Substitutions in a nanobody against a Xanthomonadales HIT domain protein

An aspartate on a surface loop was the most distinctive residue of this site on the HIT domain-containing protein from a Xanthomonadales bacterium: three side chains of the starting nanobody converged on it. All structures and binding effects described here were computed, and none was measured.

Target sequence: MTTITINPKLKADTFELGQLNGQTLLLMKNSLVPWFIVLPNTHETELFKLDKSERAKLDKNIDLLSGFLVNHFKTEKLNIATIGNIVSQMHVHIIGRCVDDPFWPGVVWGQAKKTEYKKEEVERMIQLLSHEFTNHFCKALL

Starting nanobody: DVQLQASGGGSVQAGGSLRLSCVASQNLSDFKVFGWYRQVPGSQRERVALIYSDDTEYAGSVEGRFTISRDNAKNSIYLQMNNLKPEDSAVYYCRASLWPSYWGQGTQVTVSS

Predicted starting complex, target first:
Amino acid sequence: MTTITINPKLKADTFELGQLNGQTLLLMKNSLVPWFIVLPNTHETELFKLDKSERAKLDKNIDLLSGFLVNHFKTEKLNIATIGNIVSQMHVHIIGRCVDDPFWPGVVWGQAKKTEYKKEEVERMIQLLSHEFTNHFCKALL
Amino acid sequence: DVQLQASGGGSVQAGGSLRLSCVASQNLSDFKVFGWYRQVPGSQRERVALIYSDDTEYAGSVEGRFTISRDNAKNSIYLQMNNLKPEDSAVYYCRASLWPSYWGQGTQVTVSS
């Protein structure tokens, strides 16, 4: 079973950008920091149970997104985490941080600070991902 | 290429006021966050004030005395500094973020007792 449905809360809180190496790529609806979420194709809720093949794709995608954030957003620090206390569906956060972001030096979770993306900014993000990852990224059909 | 030009620094006695200005080379609507930061020699830059959307935030040491604002028509960000104290003496920098971050040149503020 490799088909997943995006949890309703994740779907409500994010833009679905597409697929990166077959895993779902989401962008959090908060433009104060570039905040990606990757969903592996699994019904497992804990990383240690993730099958080896899917875990290898996840690891590659974390590295690809980390490089993208460093190169395009001048990220000074990555925050990479799985939490799952509210949404148990396996999802990995990959977040670009800098000393000047409004959350620094704290974490981004549990904060009320928020700014909306403009539509053209999300479209530009998709274009950057498509250009950077030509053979690895497929944009969402909308 | 984005340029930010900070100005308005100077010397003032304690209790006085100064207004810093930061002029951007392009529309302020292109940016998400604006801020003022300060640095004394040998220390890291300290965040003083932020403005994003309709919200502002201040360091505890300046809250109630400093006000950040913007004027989109003039592509300018301001820091109104009232009731200045000697510990406010620093080089002040403006910043616009997040794609990528841009810094202005510093403007010196010196507060004498």

Numbering runs sequentially along each chain, with no antibody scheme applied. Each round was compared with the parent sequence, meaning the best design up to that point.

Round 1 changed the binder's arginine 95 to aspartate in CDR3. The arginine had packed against that loop aspartate, the target's Asp100, forming a salt bridge and a hydrogen bond to its backbone. According to the structural model, the substitution decreased binding. The variant could not be placed reliably, probably because a short acid could not supply the hydrogen bond and faced a like charge.

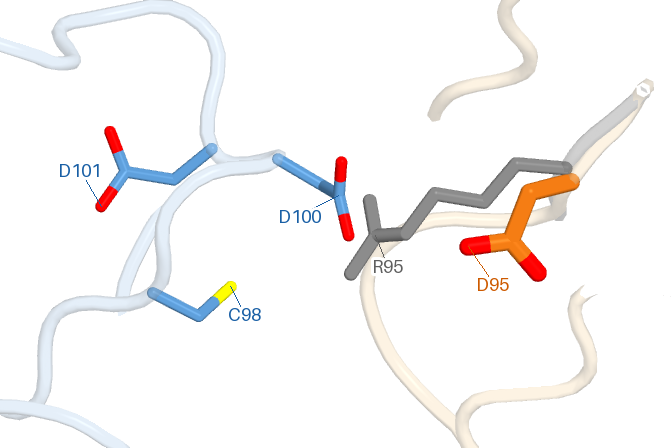
Arginine 95 to aspartate, overlaid on the parent's pose near target Cys98, Asp100 and Asp101, with the old side chain gray, the new one orange and target residues blue. In every panel, a dashed line is a polar contact in that particular model; some don't hold up in repeat predictions, and the text doesn't count them.

Round 2 combined tyrosine 52 to asparagine in CDR2 with leucine 98 to arginine in CDR3. Both old residues had rested on the target's Leu32, and the tyrosine also on its Lys113. Against the parent sequence, predicted binding was weaker. No dependable pose emerged, though polar groups would plausibly cover a leucine poorly.

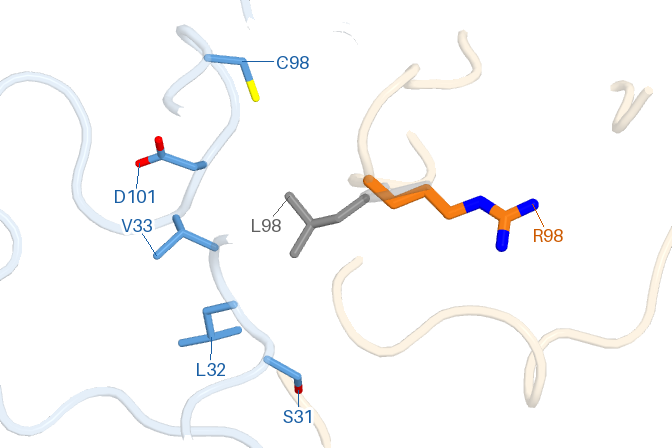
Leucine 98 to arginine, overlaid on the parent's pose near target Ser31, Leu32 and Val33.

Round 3 paired leucine 50 to phenylalanine with arginine 95 to tyrosine, replacing contacts with the target's Pro102 and Asp100, respectively. Introduced into the binder, these substitutions compromised the predicted affinity. The binding geometry was uncertain, and either ring could have fitted badly against this loop.

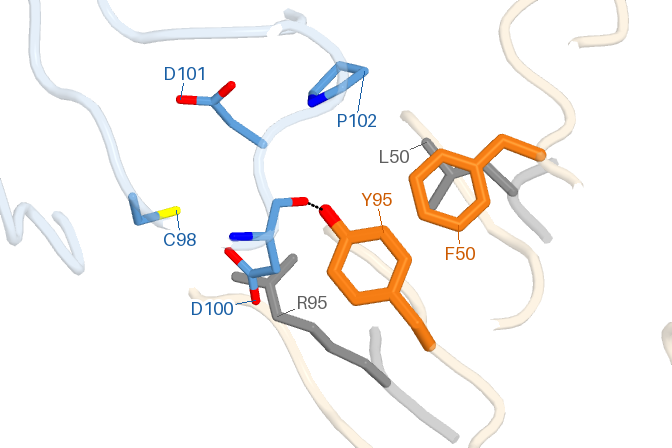
Arginine 95 to tyrosine and leucine 50 to phenylalanine, with target Asp100, Asp101 and Pro102.

Round 4 tried lysine 32 to tyrosine and tryptophan 99 to threonine. The CDR1 lysine had touched the target's Ser31, hydrogen-bonded to its Glu116 backbone and paired with its Glu121, while the tryptophan had lain against its Phe73. The modelled complex bound less tightly than the parent's. Its arrangement was unresolved, but losing either a charge pair or a broad ring might account for the result.

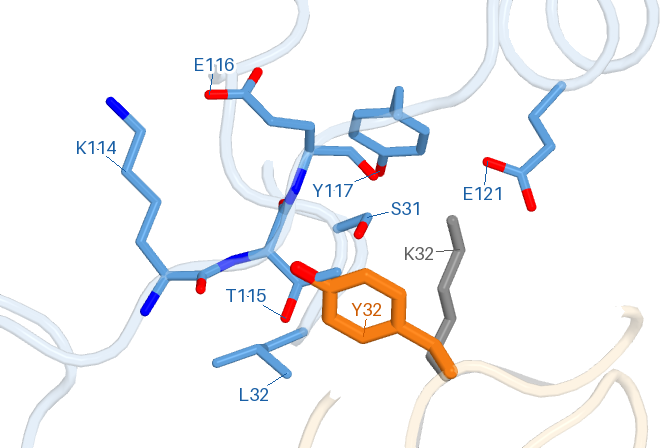
Lysine 32 to tyrosine, overlaid on the parent's pose near target Ser31, Glu116 and Glu121.

Round 5 brought together tyrosine 52 to glutamate, arginine 95 to histidine and leucine 98 to tryptophan. The old residues had between them contacted the target's Leu32, Asp100 and Lys113. The variant lost predicted affinity. With three changes and no trustworthy structure, the cause could not be singled out.

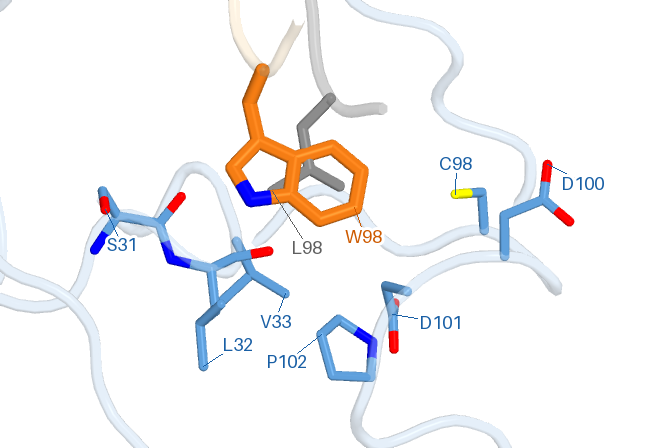
Leucine 98 to tryptophan, with target Ser31, Leu32 and Val33.

Round 6 changed only tryptophan 99 to tyrosine, at the contact with the target's Phe73. In the model, this decreased binding. The pose became unreliable, suggesting that aromatic character was not enough and that the larger, greasier indole mattered.

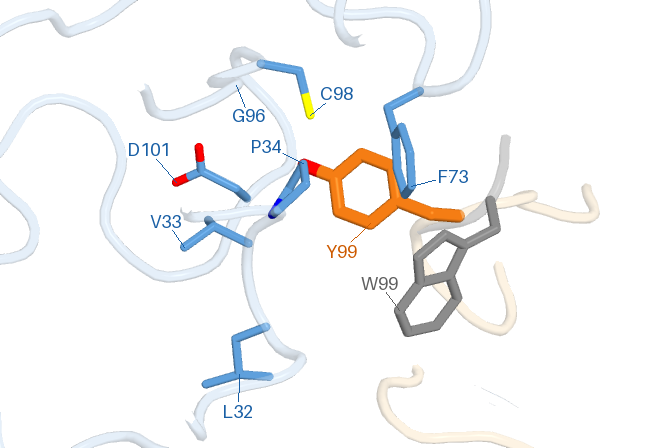
Tryptophan 99 to tyrosine, with target Val33, Pro34 and Phe73.

Round 7 joined lysine 32 to phenylalanine with leucine 98 to aspartate. The lysine had bridged to the target's Glu121, and the leucine had covered its Leu32. Relative to the parent sequence, computed binding was weaker. No clear placement was found. A nonpolar ring near an acid and an acid near a nonpolar patch were both plausible mismatches.

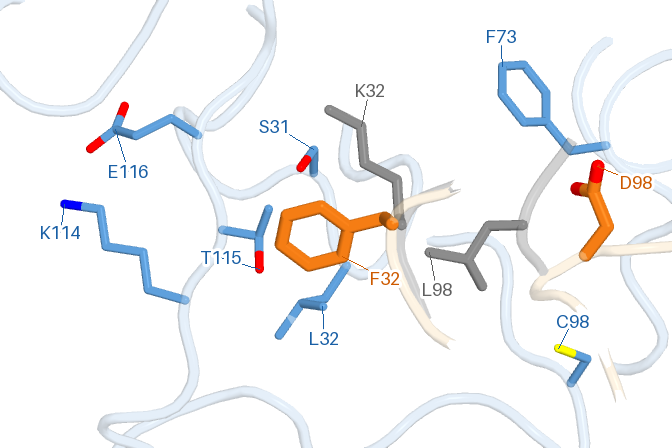
Lysine 32 to phenylalanine and leucine 98 to aspartate, overlaid on the parent's pose near target Ser31, Leu32 and Glu116.

Round 8 tested tyrosine 52 to serine alone, removing the ring that had lain on the target's Leu32 and Lys113. Predicted affinity was compromised. Although the new contacts were undetermined, serine was presumably too small to cover the leucine and the lysine's hydrocarbon stem.

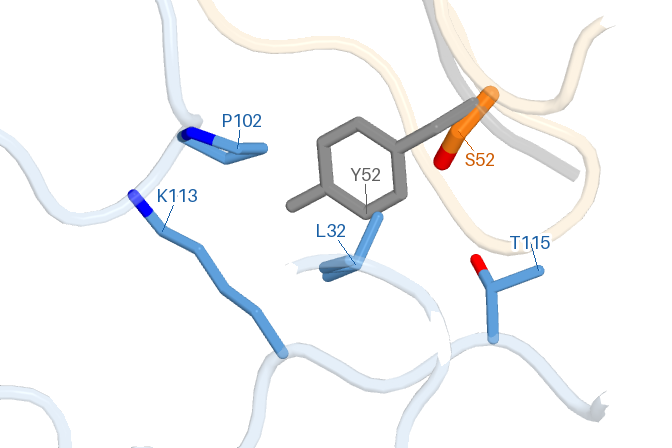
Tyrosine 52 to serine, overlaid on the parent's pose near target Leu32, Pro102 and Lys113.

Round 9 combined valine 33 to proline, arginine 95 to isoleucine and tryptophan 99 to tyrosine. These positions had touched the target's Pro102, Asp100 and Phe73, respectively. The complex was predicted to bind less tightly than the parent's, and it lacked a credible pose. The tyrosine had already been unfavorable alone, so little could be learned about the other two.

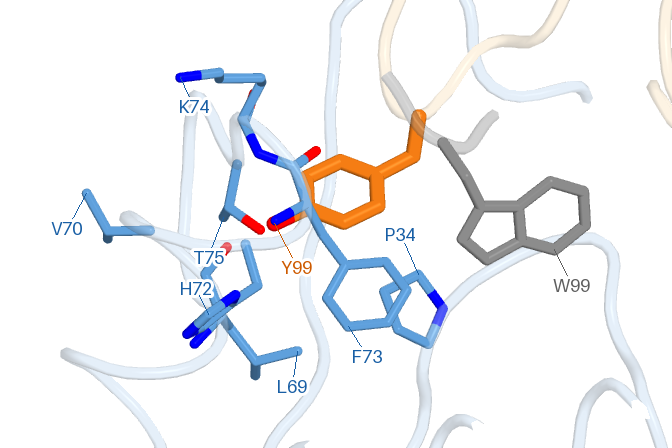
Tryptophan 99 to tyrosine, overlaid on the parent's pose near target Pro34, Leu69 and Phe73.

Round 10 made glutamate 57 to tryptophan and serine 101 to tyrosine. The glutamate had formed a salt bridge with the target's Lys113, whereas the serine had no consistent partner. This variant lost affinity in the prediction. Its position was poorly defined, leaving both the missing charge pair and the added bulk as candidate causes.

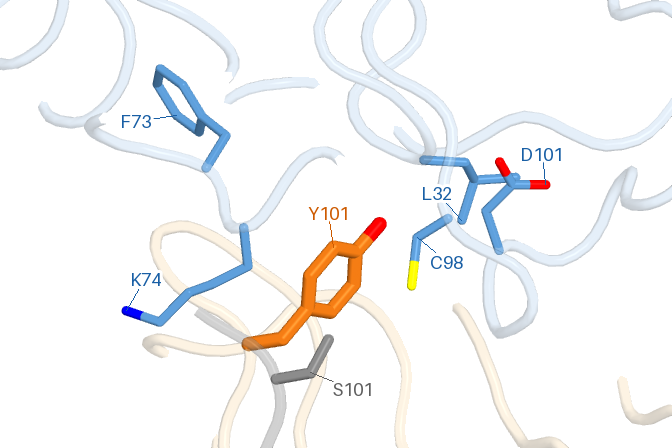
Serine 101 to tyrosine, with target Phe73, Lys74, Cys98 and Asp101.

Round 11 paired serine 29 to aspartate in CDR1 with serine 53 to glycine in CDR2. The first serine had made a backbone hydrogen bond to the target's Lys118, and the second had grazed its Lys114 and Thr115. According to the model, the pair increased binding, and it became the parent sequence. The binder's Asp29 kept the hydrogen bond, and its Gly53 made no lasting contact. An acid near a lysine may have helped, but the contacts did not explain the gain.

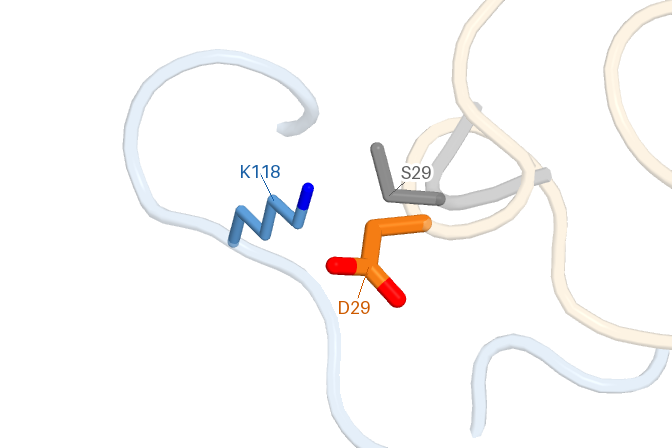
Serine 29 to aspartate, with target Lys118.

Round 12 changed proline 100 to threonine in CDR3. The proline had touched the target's Lys74 at the start but had no regular contact in the current parent. Against that parent, predicted binding was far stronger, and the substitution was carried forward. The threonine packed on the target's Phe73. The binder's Trp99 gained a hydrogen bond to target Tyr117, its Leu98 reached target Glu121, and its Tyr52 reached target Thr115. Removing proline's backbone restraint probably let the loop settle differently. The binder's Arg95 lost its salt bridge to target Asp100, so that charge pair appeared dispensable in this pose.

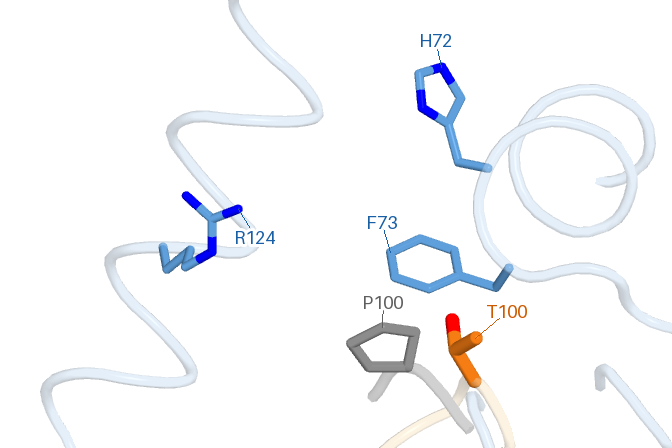
Proline 100 to threonine, with target His72, Phe73 and Arg124.

Round 13 tried valine 33 to methionine and serine 101 to asparagine. The valine had packed on the target's Pro102, and the serine had brushed its Cys98 and Asp100. Together, the substitutions severely compromised the predicted affinity. No convincing pose remained, perhaps because one of the longer side chains crowded the target's loop.

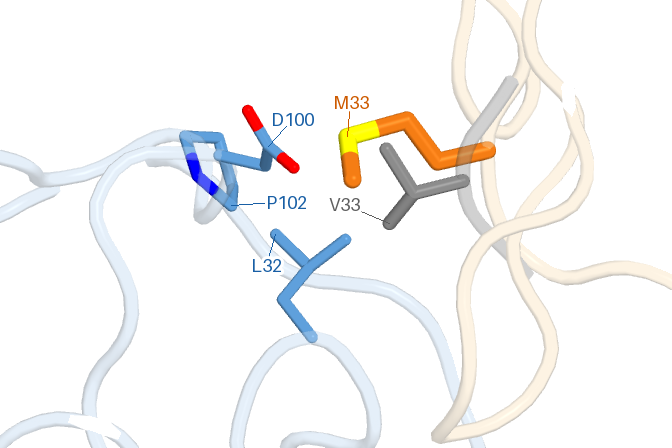
Valine 33 to methionine, with target Leu32, Asp100 and Pro102.

Round 14 combined valine 33 to isoleucine, phenylalanine 34 to leucine and leucine 98 to phenylalanine. The valine had met the target's Pro102 and the leucine its Glu121, while the phenylalanine had no stable contact. The modelled complex bound more tightly than the parent's, and all three substitutions were kept. The binder's Ile33 now covered target Leu32 as well as Pro102, and its Phe98 spread across target Tyr117, Glu121 and Met125. Its Leu34 still had no partner, while its Arg47 packed on target Pro102 and came close to the like-charged Lys113. Fuller nonpolar packing was the likely benefit, though no substitution was isolated.

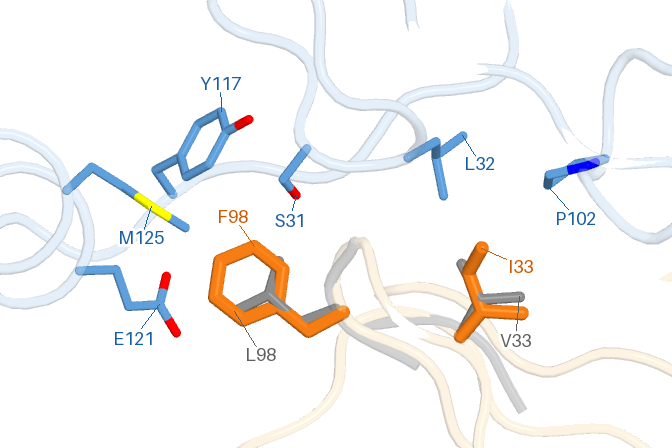
Leucine 98 to phenylalanine and valine 33 to isoleucine, with target Leu32, Pro102, Tyr117 and Met125.

Round 15 made aspartate 29 to serine, arginine 95 to tyrosine and serine 101 to asparagine. The old residues had, in turn, made a backbone hydrogen bond to the target's Lys118, hydrogen-bonded to its Asp100 backbone and skimmed its Cys98. The variant lost a great deal of predicted affinity. The binder's Ser29 kept the backbone bond, its Asp30 paired with target Lys118, and its Asn101 hydrogen-bonded to target Asp100. However, its Tyr95 hardly reached that aspartate, and framework Tyr37 and Arg45 lost their hold on it. The new bonds apparently could not replace that network.

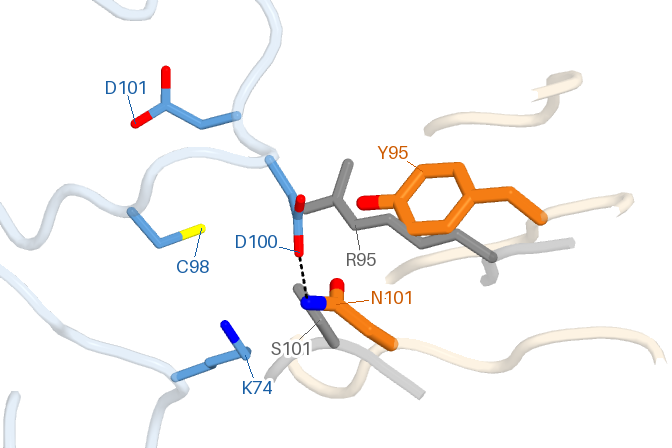
Arginine 95 to tyrosine and serine 101 to asparagine, with target Cys98, Asp100 and Asp101.

Round 16 introduced phenylalanine 98 to threonine and tryptophan 99 to serine. The phenylalanine had covered the target's Tyr117, Glu121 and Met125. The tryptophan by now sat among the target's Leu27, Pro34, Phe36, Leu69, Phe73, Tyr117 and Met125, hydrogen-bonding to the tyrosine. According to the model, binding decreased sharply. The variant had no well-defined pose, most likely because two small polar residues could not fill this hydrophobic pocket and its rim.

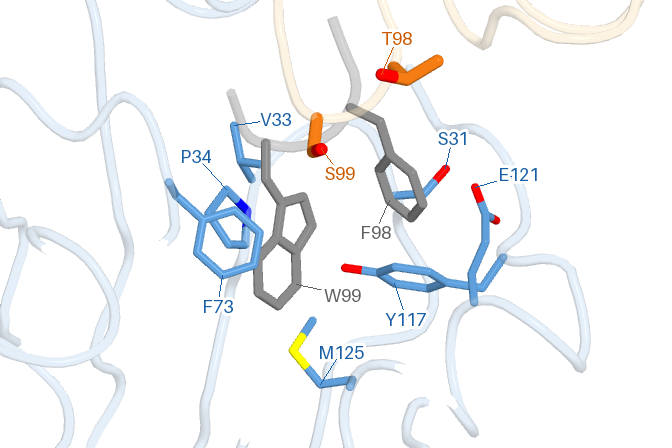
Tryptophan 99 to serine and phenylalanine 98 to threonine, with target Pro34, Phe73, Tyr117 and Met125.

Round 17 combined leucine 50 to valine, arginine 95 to leucine and phenylalanine 98 to isoleucine. The leucine had only grazed the target's Pro102, the arginine had held its Asp100, and the phenylalanine had spanned its Tyr117, Glu121 and Met125. Against the parent sequence, predicted binding was far weaker. The binder's Val50 made no steady contact, its Leu95 scarcely met target Asp100, and its Ile98 kept only target Glu121. The binder's Ser101 gained a hydrogen bond to target Asp100, but its Arg45, Arg47 and Trp99 each lost a contact. The smaller side chains seemed to loosen both the polar and the nonpolar parts of the interface.

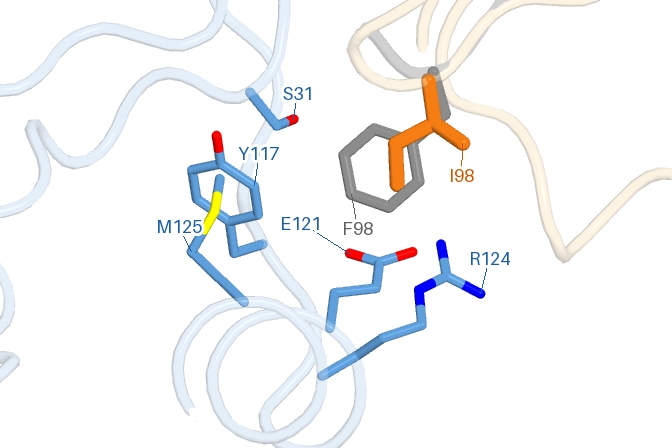
Phenylalanine 98 to isoleucine, with target Tyr117, Glu121 and Met125.

The best design overall came from round 14 and was predicted to bind far better than the start, with a confidently modelled interface. It carried serine 29 to aspartate, valine 33 to isoleucine, phenylalanine 34 to leucine, serine 53 to glycine, leucine 98 to phenylalanine and proline 100 to threonine.

Final nanobody: DVQLQASGGGSVQAGGSLRLSCVASQNLDDFKILGWYRQVPGSQRERVALIYGDDTEYAGSVEGRFTISRDNAKNSIYLQMNNLKPEDSAVYYCRASFWTSYWGQGTQVTVSS

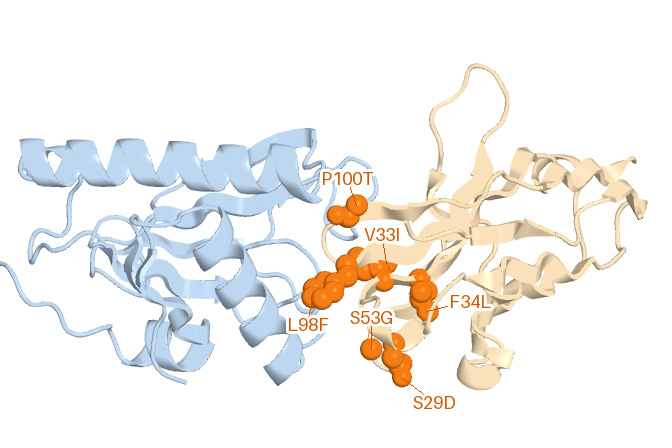
The whole final complex, with the target pale blue, the binder pale orange and the side chains that differ from the start as orange spheres.

The predictions favored a binder that filled the target's hydrophobic pocket with Trp99 and covered the rim with an aromatic residue such as Phe98. Next to these they preferred Thr100 to proline, and in the final model this threonine hydrogen-bonded to the target's Phe73 backbone. The target's Asp100 was best served by the binder's Arg95, supported by framework Tyr37, Arg45 and Trp103. The target's Leu32 and Pro102 suited nonpolar cover, with the binder's Ile33 on both and its Tyr52 on the leucine. Charge pairs from binder Lys32 to target Glu121 and from binder Glu57 to target Lys113 also persisted, though neither was tested alone. The predictions argued against shrinking the binder's Trp99 or Tyr52, replacing its Arg95, or putting polar residues at its position 98.